Interviewer: The target is a signal transduction histidine kinase from Bradyrhizobium, possibly one domain of it. Its sequence is: MLTDEHFFRLQRTTACASDQLPLQASAESLRGFNEEAHEAIDAMAAVVADAQAGLNWVRVEPLALEELREVLDSIVNNGKRAADIVLRLRGFAKEVHKPGGVADH
The starting design, a minibinder, is: SKEEKKETAKEFIEVVKEFIKVLREKANKAKDPEERKQYLELIALLEEILDIAEKLPLTDEYVELYKILIKAFRQIIKALQ

Designer: None of these binders has been made or tested in a laboratory; the structures and the effects on binding are all computed predictions.

Interviewer: The first trial is Leu45Phe, on the binder's helix 2. What happens?

Designer: It is predicted to destabilize the complex severely, so the template stays as it is. Leu45 rests against the target's Leu72, Asp73 and Val76. With Phe45, the model no longer settles on a dependable placement, so there are no new contacts to interpret. The bulkier aromatic ring may simply be too large for this spot.

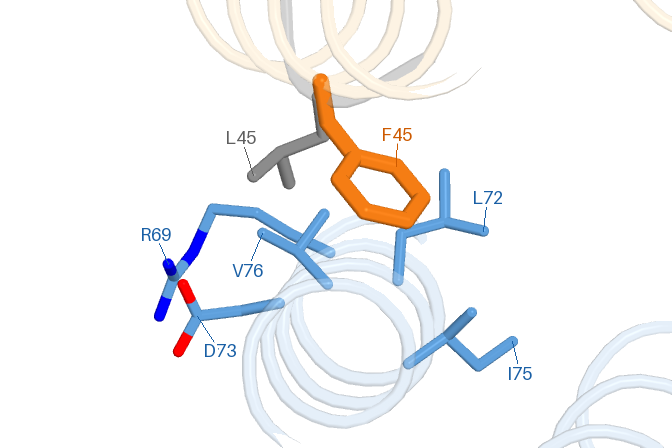
Leu45Phe laid onto the earlier design's pose, with the old side chain in gray, the new one in orange and target residues Arg69, Leu72, Asp73, Ile75 and Val76 in blue. These views use one predicted model apiece and draw its polar contacts as dashes; the text counts only contacts that most of the models share.

Interviewer: Next is Ile76Val, on helix 3. How does the shorter side chain do?

Designer: It is predicted to be harmless, with no real change in either direction, and the template is kept. Ile76 touches the target's Gly54 and Val58; Val76 touches Leu68 instead. Both side chains are greasy and close in size, which probably explains why one can stand in for the other here.

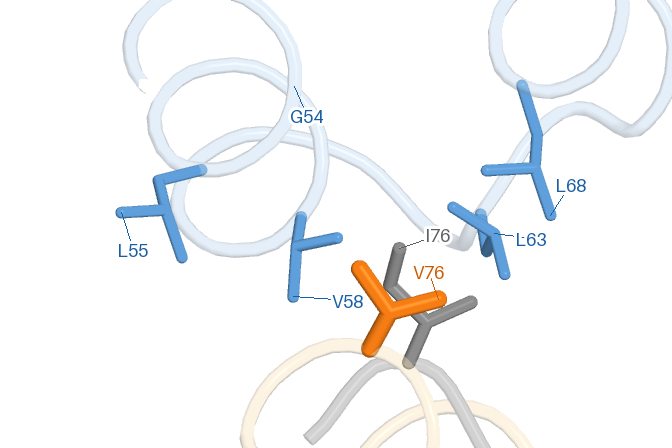
Ile76Val beside target residues Gly54, Leu55, Val58, Leu63 and Leu68.

Interviewer: Then comes Glu61Trp, at the start of helix 3. That swaps a negative charge for a large aromatic. What is the effect?

Designer: The modelled interface improves greatly, and Trp61 enters the template. Glu61 of the binder had only the target's Met44 for company. Trp61 keeps that contact and adds Ile41 and Val86. All three are hydrophobic, so a broad, greasy side chain likely suits them much better than a charged one that has no partner there.

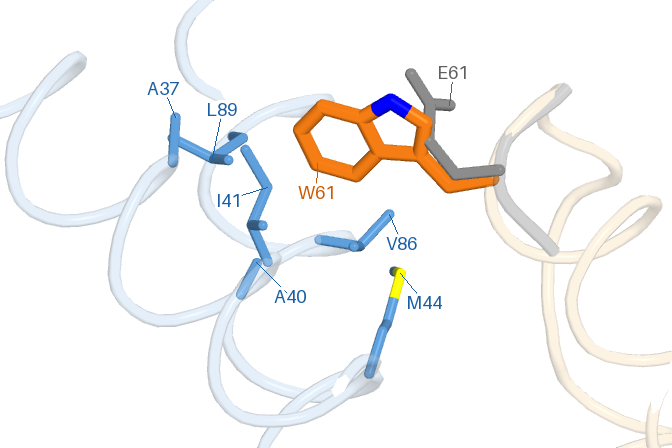
Glu61Trp beside target residues Ala37, Ala40, Ile41, Met44, Val86 and Leu89.

Interviewer: With Trp61 in place, the next trial is Ala79Arg, near the end of helix 3. What does the long, positive side chain do?

Designer: It is expected to enhance affinity, by a clear margin though less dramatically than Trp61, and it too is carried forward. Ala79 touches only the target's Val58. Arg79 still lies against Val58 and reaches Leu63 as well. Its side chain also hydrogen-bonds to the backbone of Val58 and Val60 and forms a salt bridge with the target's Glu61. The gain plausibly comes from pairing opposite charges while keeping the greasy contact.

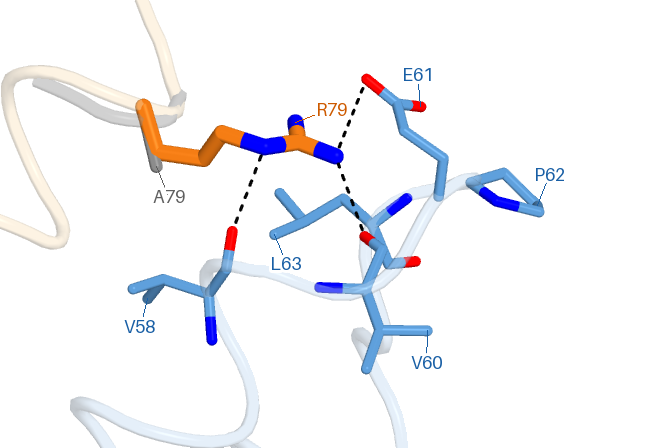
Ala79Arg beside target residues Val58, Val60, Glu61, Pro62 and Leu63.

Interviewer: Now a charge goes into helix 2, with Leu42Glu. The target has an arginine nearby, so does that help?

Designer: No, it is predicted to be very harmful, and the template keeps Leu42. That leucine lies against the target's Leu68, Arg69 and Leu72. Glu42 stays near Arg69 and Leu72 but loses Leu68, and the binder's Gln38 lets go of Leu65. The salt bridge that does appear, to Arg69, comes from the neighbouring Glu41 rather than from Glu42. The likeliest cost is a charged group placed where leucines need a greasy partner.

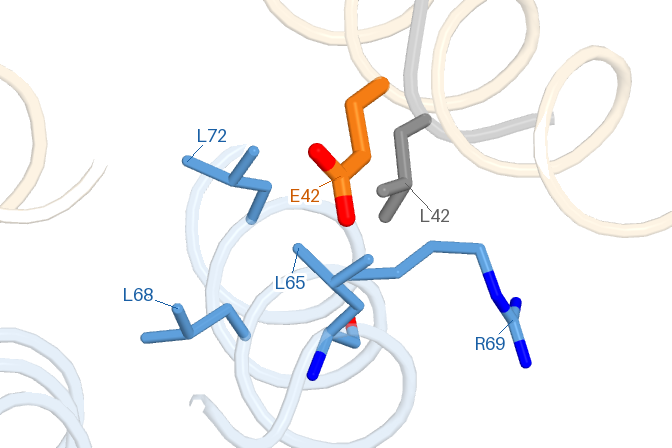
Leu42Glu beside target residues Leu65, Leu68, Arg69 and Leu72.

Interviewer: The following trial is Leu56Ser, in the loop between helices 2 and 3. What does losing that greasy side chain do?

Designer: It is predicted to be tolerated, with the result about level with the template, which remains unchanged. Leu56 touches a single target residue, Ala83, and the small, polar Ser56 hardly reaches it. Since the leucine had so little to hold, there was probably little to lose.

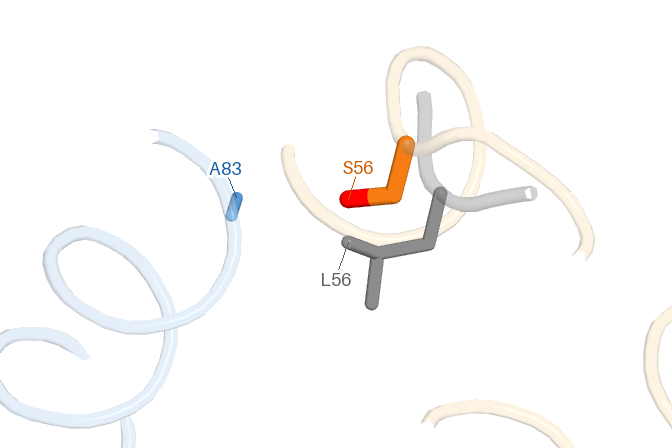
Leu56Ser beside target residue Ala83.

Interviewer: Leu45Phe comes up again, this time with Trp61 and Arg79 present. Does the new background change anything?

Designer: It does not: the substitution is again predicted to be highly damaging, and Leu45 stays. In this template Leu45 touches the target's Arg69 as well as Leu72, Asp73 and Val76. As before, the model finds no trustworthy placement once Phe45 is there. Excess bulk remains a reasonable guess, but without a reliable pose it cannot be checked.

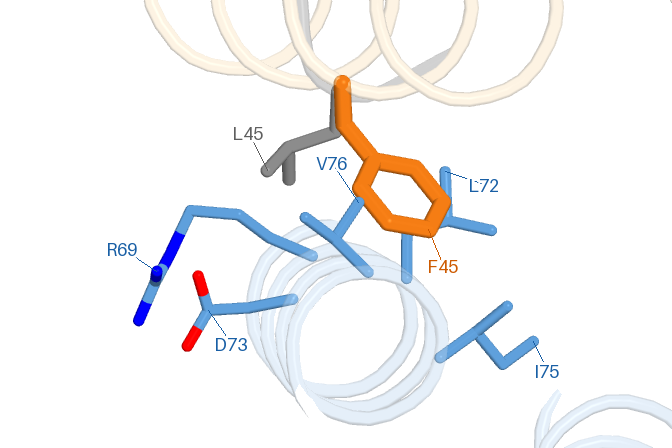
Leu45Phe laid onto the pose of the template carrying Trp61 and Arg79, beside target residues Arg69, Leu72, Asp73, Ile75 and Val76.

Interviewer: Ile76Val also returns on this background. Is it still interchangeable?

Designer: Not this time. It is expected to reduce affinity, so Ile76 is retained. The contacts listed don't explain why: both isoleucine and valine touch the target's Val58 and Leu68. Valine is smaller and may fill the space less fully, but that is only a guess. What can be said is that the same substitution was neutral in the starting design and is unfavourable here.

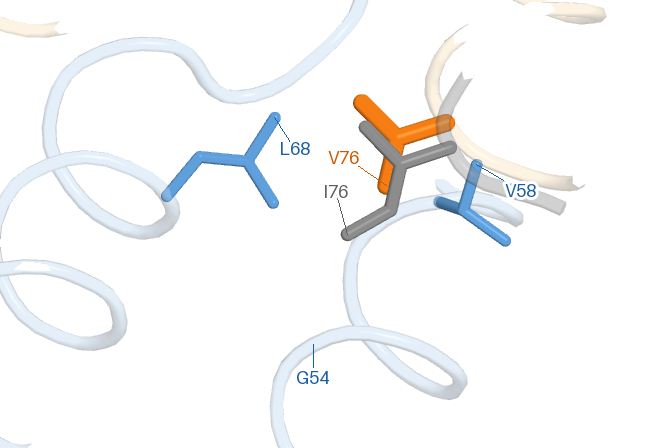
Ile76Val in the later template, beside target residues Gly54, Val58 and Leu68.

Interviewer: Next is Leu80Trp, close to the binder's C-terminal end. Tryptophan suited position 61, so how does it do here?

Designer: The modelled interface deteriorates badly, and the template keeps Leu80. That leucine touches the target's Leu63. With Trp80 the model gives no pose worth trusting, so the contacts can't show what goes wrong. Tryptophan's much greater size is the obvious suspect. A large aromatic that serves one position well need not serve another.

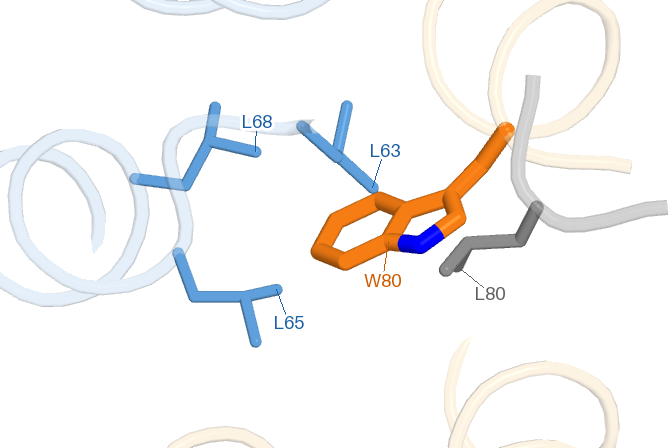
Leu80Trp beside target residues Leu63, Leu65 and Leu68.

Interviewer: Position 45 is tried with a side chain of the same size in Leu45Ile. What does that do?

Designer: It is predicted to be harmful, though less so than phenylalanine, and Leu45 stays in the template. Ile45 keeps the target's Arg69, Leu72 and Asp73 but gives up Val76. Elsewhere on the binder, Ile49 and Phe73 both lose their contact with the target's Ile75. Leucine and isoleucine are equally greasy, so the difference probably lies in their shape.

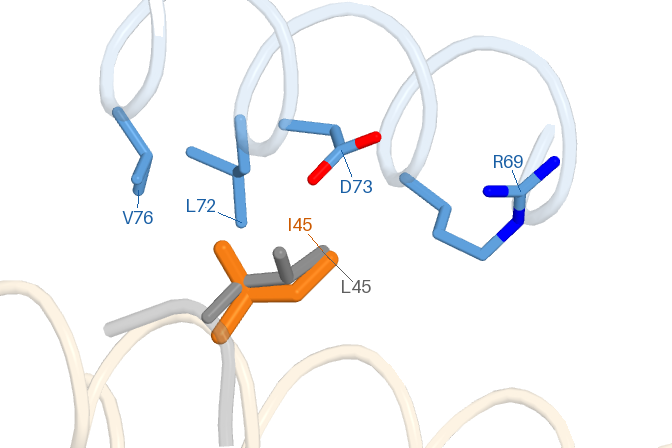
Leu45Ile beside target residues Arg69, Leu72, Asp73 and Val76.

Interviewer: Lys55Tyr is next, at the end of helix 2. Does an aromatic find something to hold there?

Designer: Apparently not. It is predicted to make next to no difference, and the template is unchanged. Neither Lys55 nor Tyr55 has a lasting contact with the target. Small shifts appear elsewhere, as the binder's Tyr62 gains the target's Ala82 and Ala72 loses Ala51. A side chain that doesn't engage the target has little direct influence on binding, which fits the flat result.

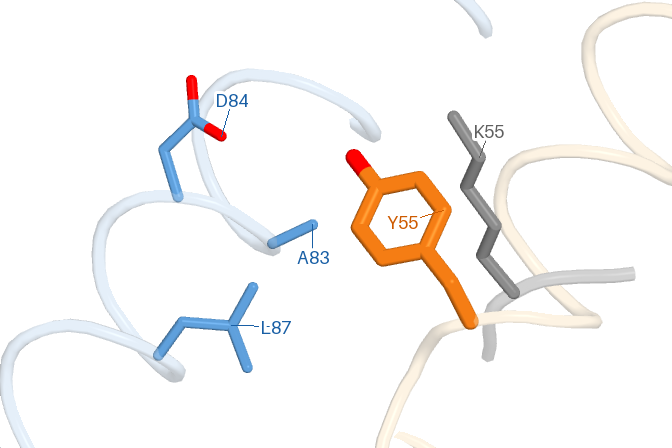
Lys55Tyr beside target residues Ala83, Asp84 and Leu87.

Interviewer: Then Ala72Leu, in the middle of helix 3. Is there room for a larger side chain?

Designer: There seems to be. It is predicted to stabilize the complex, a clear gain, and Leu72 joins the template. Ala72 touches the target's Ala51 and Leu55; Leu72 keeps both and adds Gly54. Nearby, the binder's Ile68 gains Ala51, Lys71 gains Leu55 and Gln75 gains Val58, while Leu42 loses Leu68 and Phe73 loses Ile75. The extra greasy surface against small and hydrophobic target residues is the likely benefit.

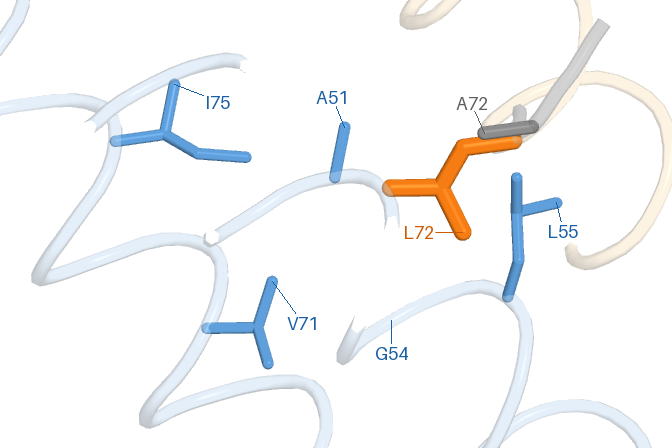
Ala72Leu beside target residues Ala51, Gly54, Leu55, Val71 and Ile75.

Interviewer: With Leu72 now in the template, the next trial is Ile52Lys, on helix 2. What does a positive charge do there?

Designer: It is predicted to be very damaging, so Ile52 is kept. The isoleucine lies against the target's Val76, Gly79 and Lys80, and Lys52 holds on to Lys80 alone. Contacts by the binder's Gln38, Leu45 and Leu46 are lost too, with only a new one from Phe19 to the target's Leu72 in return. Leaving a greasy contact to put one positive charge beside another is probably a poor exchange.

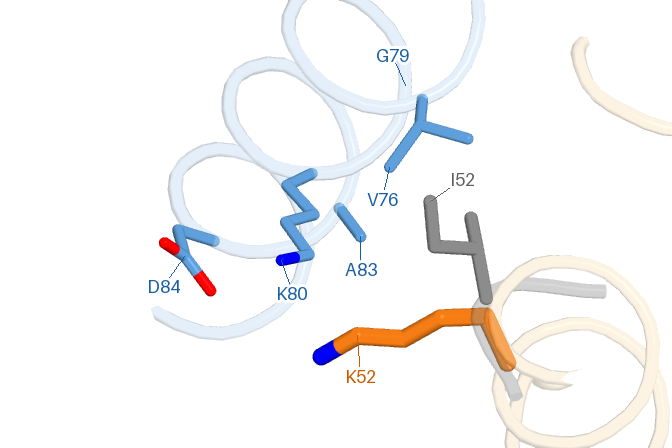
Ile52Lys beside target residues Val76, Gly79, Lys80, Ala83 and Asp84.

Interviewer: Back to the loop, with Leu56His. Does a larger, more polar ring matter?

Designer: Hardly at all: it is predicted to be tolerated, and the template stands. His56 keeps the target's Ala83 and adds Leu87, while the binder's Tyr62 loses Val86. One contact gained and another lost may roughly cancel out.

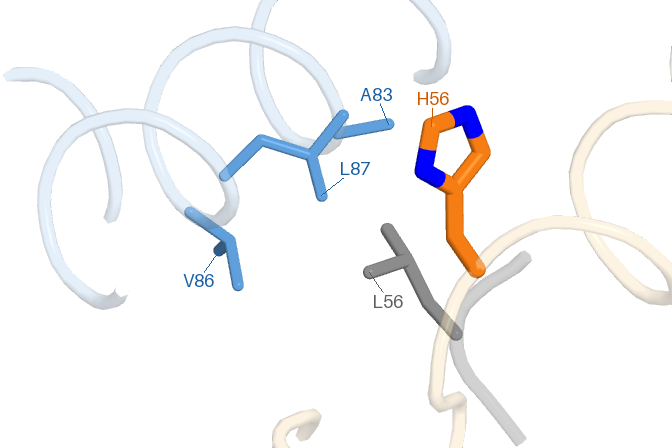
Leu56His beside target residues Ala83, Val86 and Leu87.

Interviewer: Ile68Ala trims a greasy side chain on helix 3. What is the cost?

Designer: Surprisingly little. The trial comes out level with the template, which keeps Ile68. The isoleucine touches the target's Ala51 and Leu55, whereas Ala68 only grazes Val48 and Ala51. The binder's Glu64 gains a hydrogen bond to the target's His6, which might offset some of the loss, but the contacts don't settle the matter.

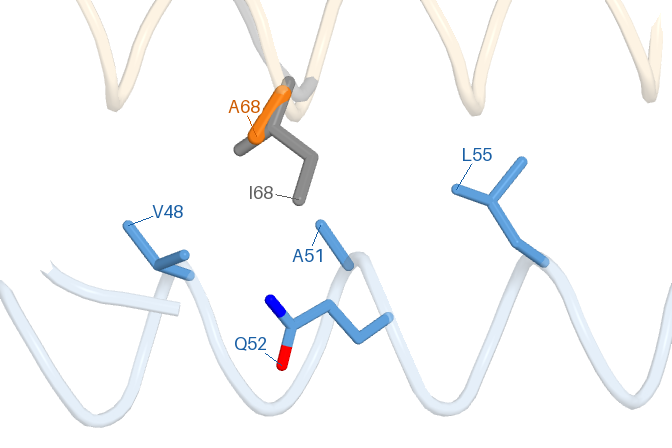
Ile68Ala beside target residues Val48, Ala51, Gln52 and Leu55.

Interviewer: Arg79Leu removes the charge at position 79 but keeps a sizeable side chain. How does it compare?

Designer: It is predicted to destabilize the complex strongly, so Arg79 remains. Leu79 still touches the target's Val58 and Leu63, but the backbone hydrogen bonds and the salt bridge with Glu61 are gone. The binder's Gln38 also loses Leu65, and Trp61 loses Val86. Because the greasy contacts at this position survive, the polar and charged ones appear to be what matters.

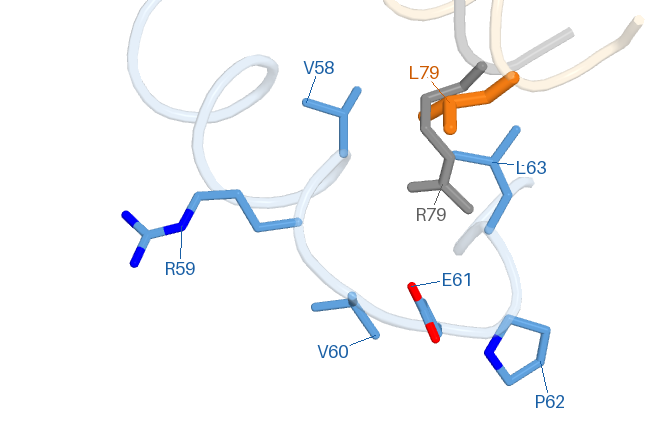
Arg79Leu beside target residues Val58, Arg59, Val60, Glu61, Pro62 and Leu63.

Interviewer: Leu56Phe puts an aromatic in the loop. Does that bring anything?

Designer: Nothing noticeable; it is predicted to be neutral, and the template doesn't change. Phe56 touches the target's Ala83 and Leu87, and the binder's Tyr62 again loses Val86. That is the same trade as with histidine, and the extra reach again seems to earn no net benefit.

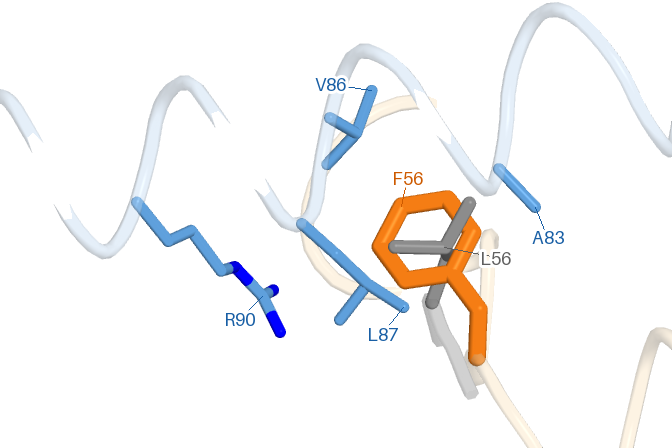
Leu56Phe beside target residues Ala83, Val86, Leu87 and Arg90.

Interviewer: And Arg79Tyr, which keeps some ability to hydrogen-bond. Is that enough?

Designer: It is not. The substitution is predicted to be severely harmful, and Arg79 is kept. Tyr79 touches the target's Leu63 and hydrogen-bonds to its backbone, but loses Val58, Val60 and the salt bridge with Glu61. The binder's Gln38, Leu45 and Trp61 each lose a contact as well. Tyrosine carries no positive charge to offer Glu61, which is probably a large part of the difference.

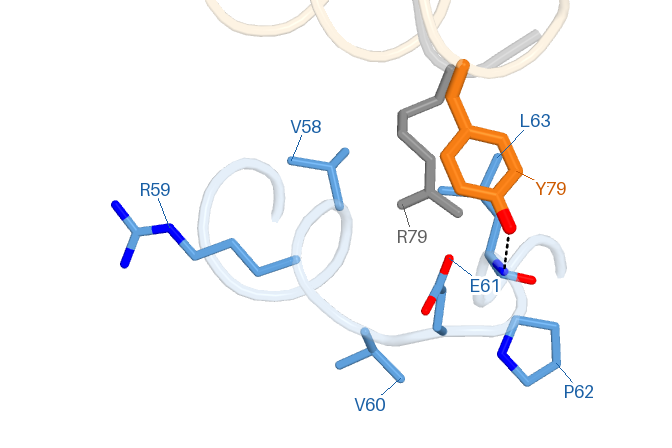
Arg79Tyr beside target residues Val58, Arg59, Val60, Glu61, Pro62 and Leu63.

Interviewer: That was the last trial. Which design comes out best?

Designer: The template as it now stands: the starting design with Glu61Trp + Ala79Arg + Ala72Leu. It is predicted to bind far better than the start, and its modelled interface is confident. The final sequence is: SKEEKKETAKEFIEVVKEFIKVLREKANKAKDPEERKQYLELIALLEEILDIAEKLPLTDWYVELYKILIKLFRQIIKRLQ

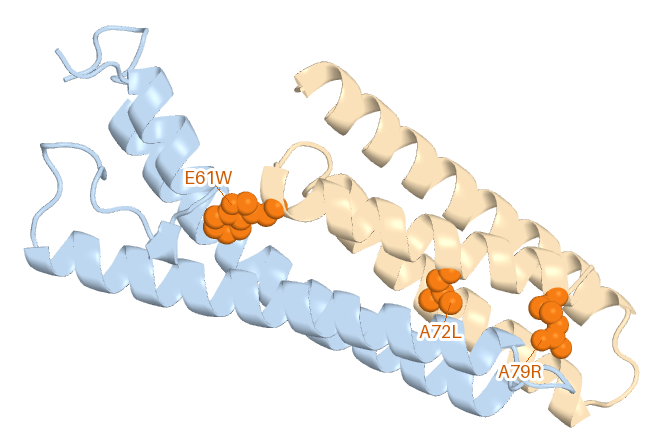
The whole final complex, with the target in pale blue, the binder in pale orange, and the side chains at positions 61, 72 and 79 as orange spheres.

Interviewer: So what does this target want from a binder?

Designer: The predictions favor two binder helices offering mostly greasy side chains, with charge only where the target can answer it. On helix 2, Leu42, Leu45 and Ile52 carry much of the load. A charge at 42 or 52 is predicted to be very costly, and position 45 prefers leucine to both phenylalanine and isoleucine.

On helix 3, position 61 favors a large aromatic over glutamate, against the target's Met44 and Val86. Position 72 favors leucine over alanine, beside Ala51, Gly54 and Leu55. Position 79 wants arginine, which meets the target's Glu61 and nearby backbone; alanine, leucine and tyrosine all do worse. Leu80 is best not exchanged for tryptophan. Isoleucine is the safer choice at 76, since valine is neutral in one background and worse in another.

Interviewer: And where is there freedom?

Designer: Position 56 accepts serine, histidine or phenylalanine without much change, position 55 accepts tyrosine, and position 68 accepts alanine. These are places to adjust other properties rather than to seek affinity. What to avoid is charge facing the target's leucines and valines, and added bulk where a leucine already fits.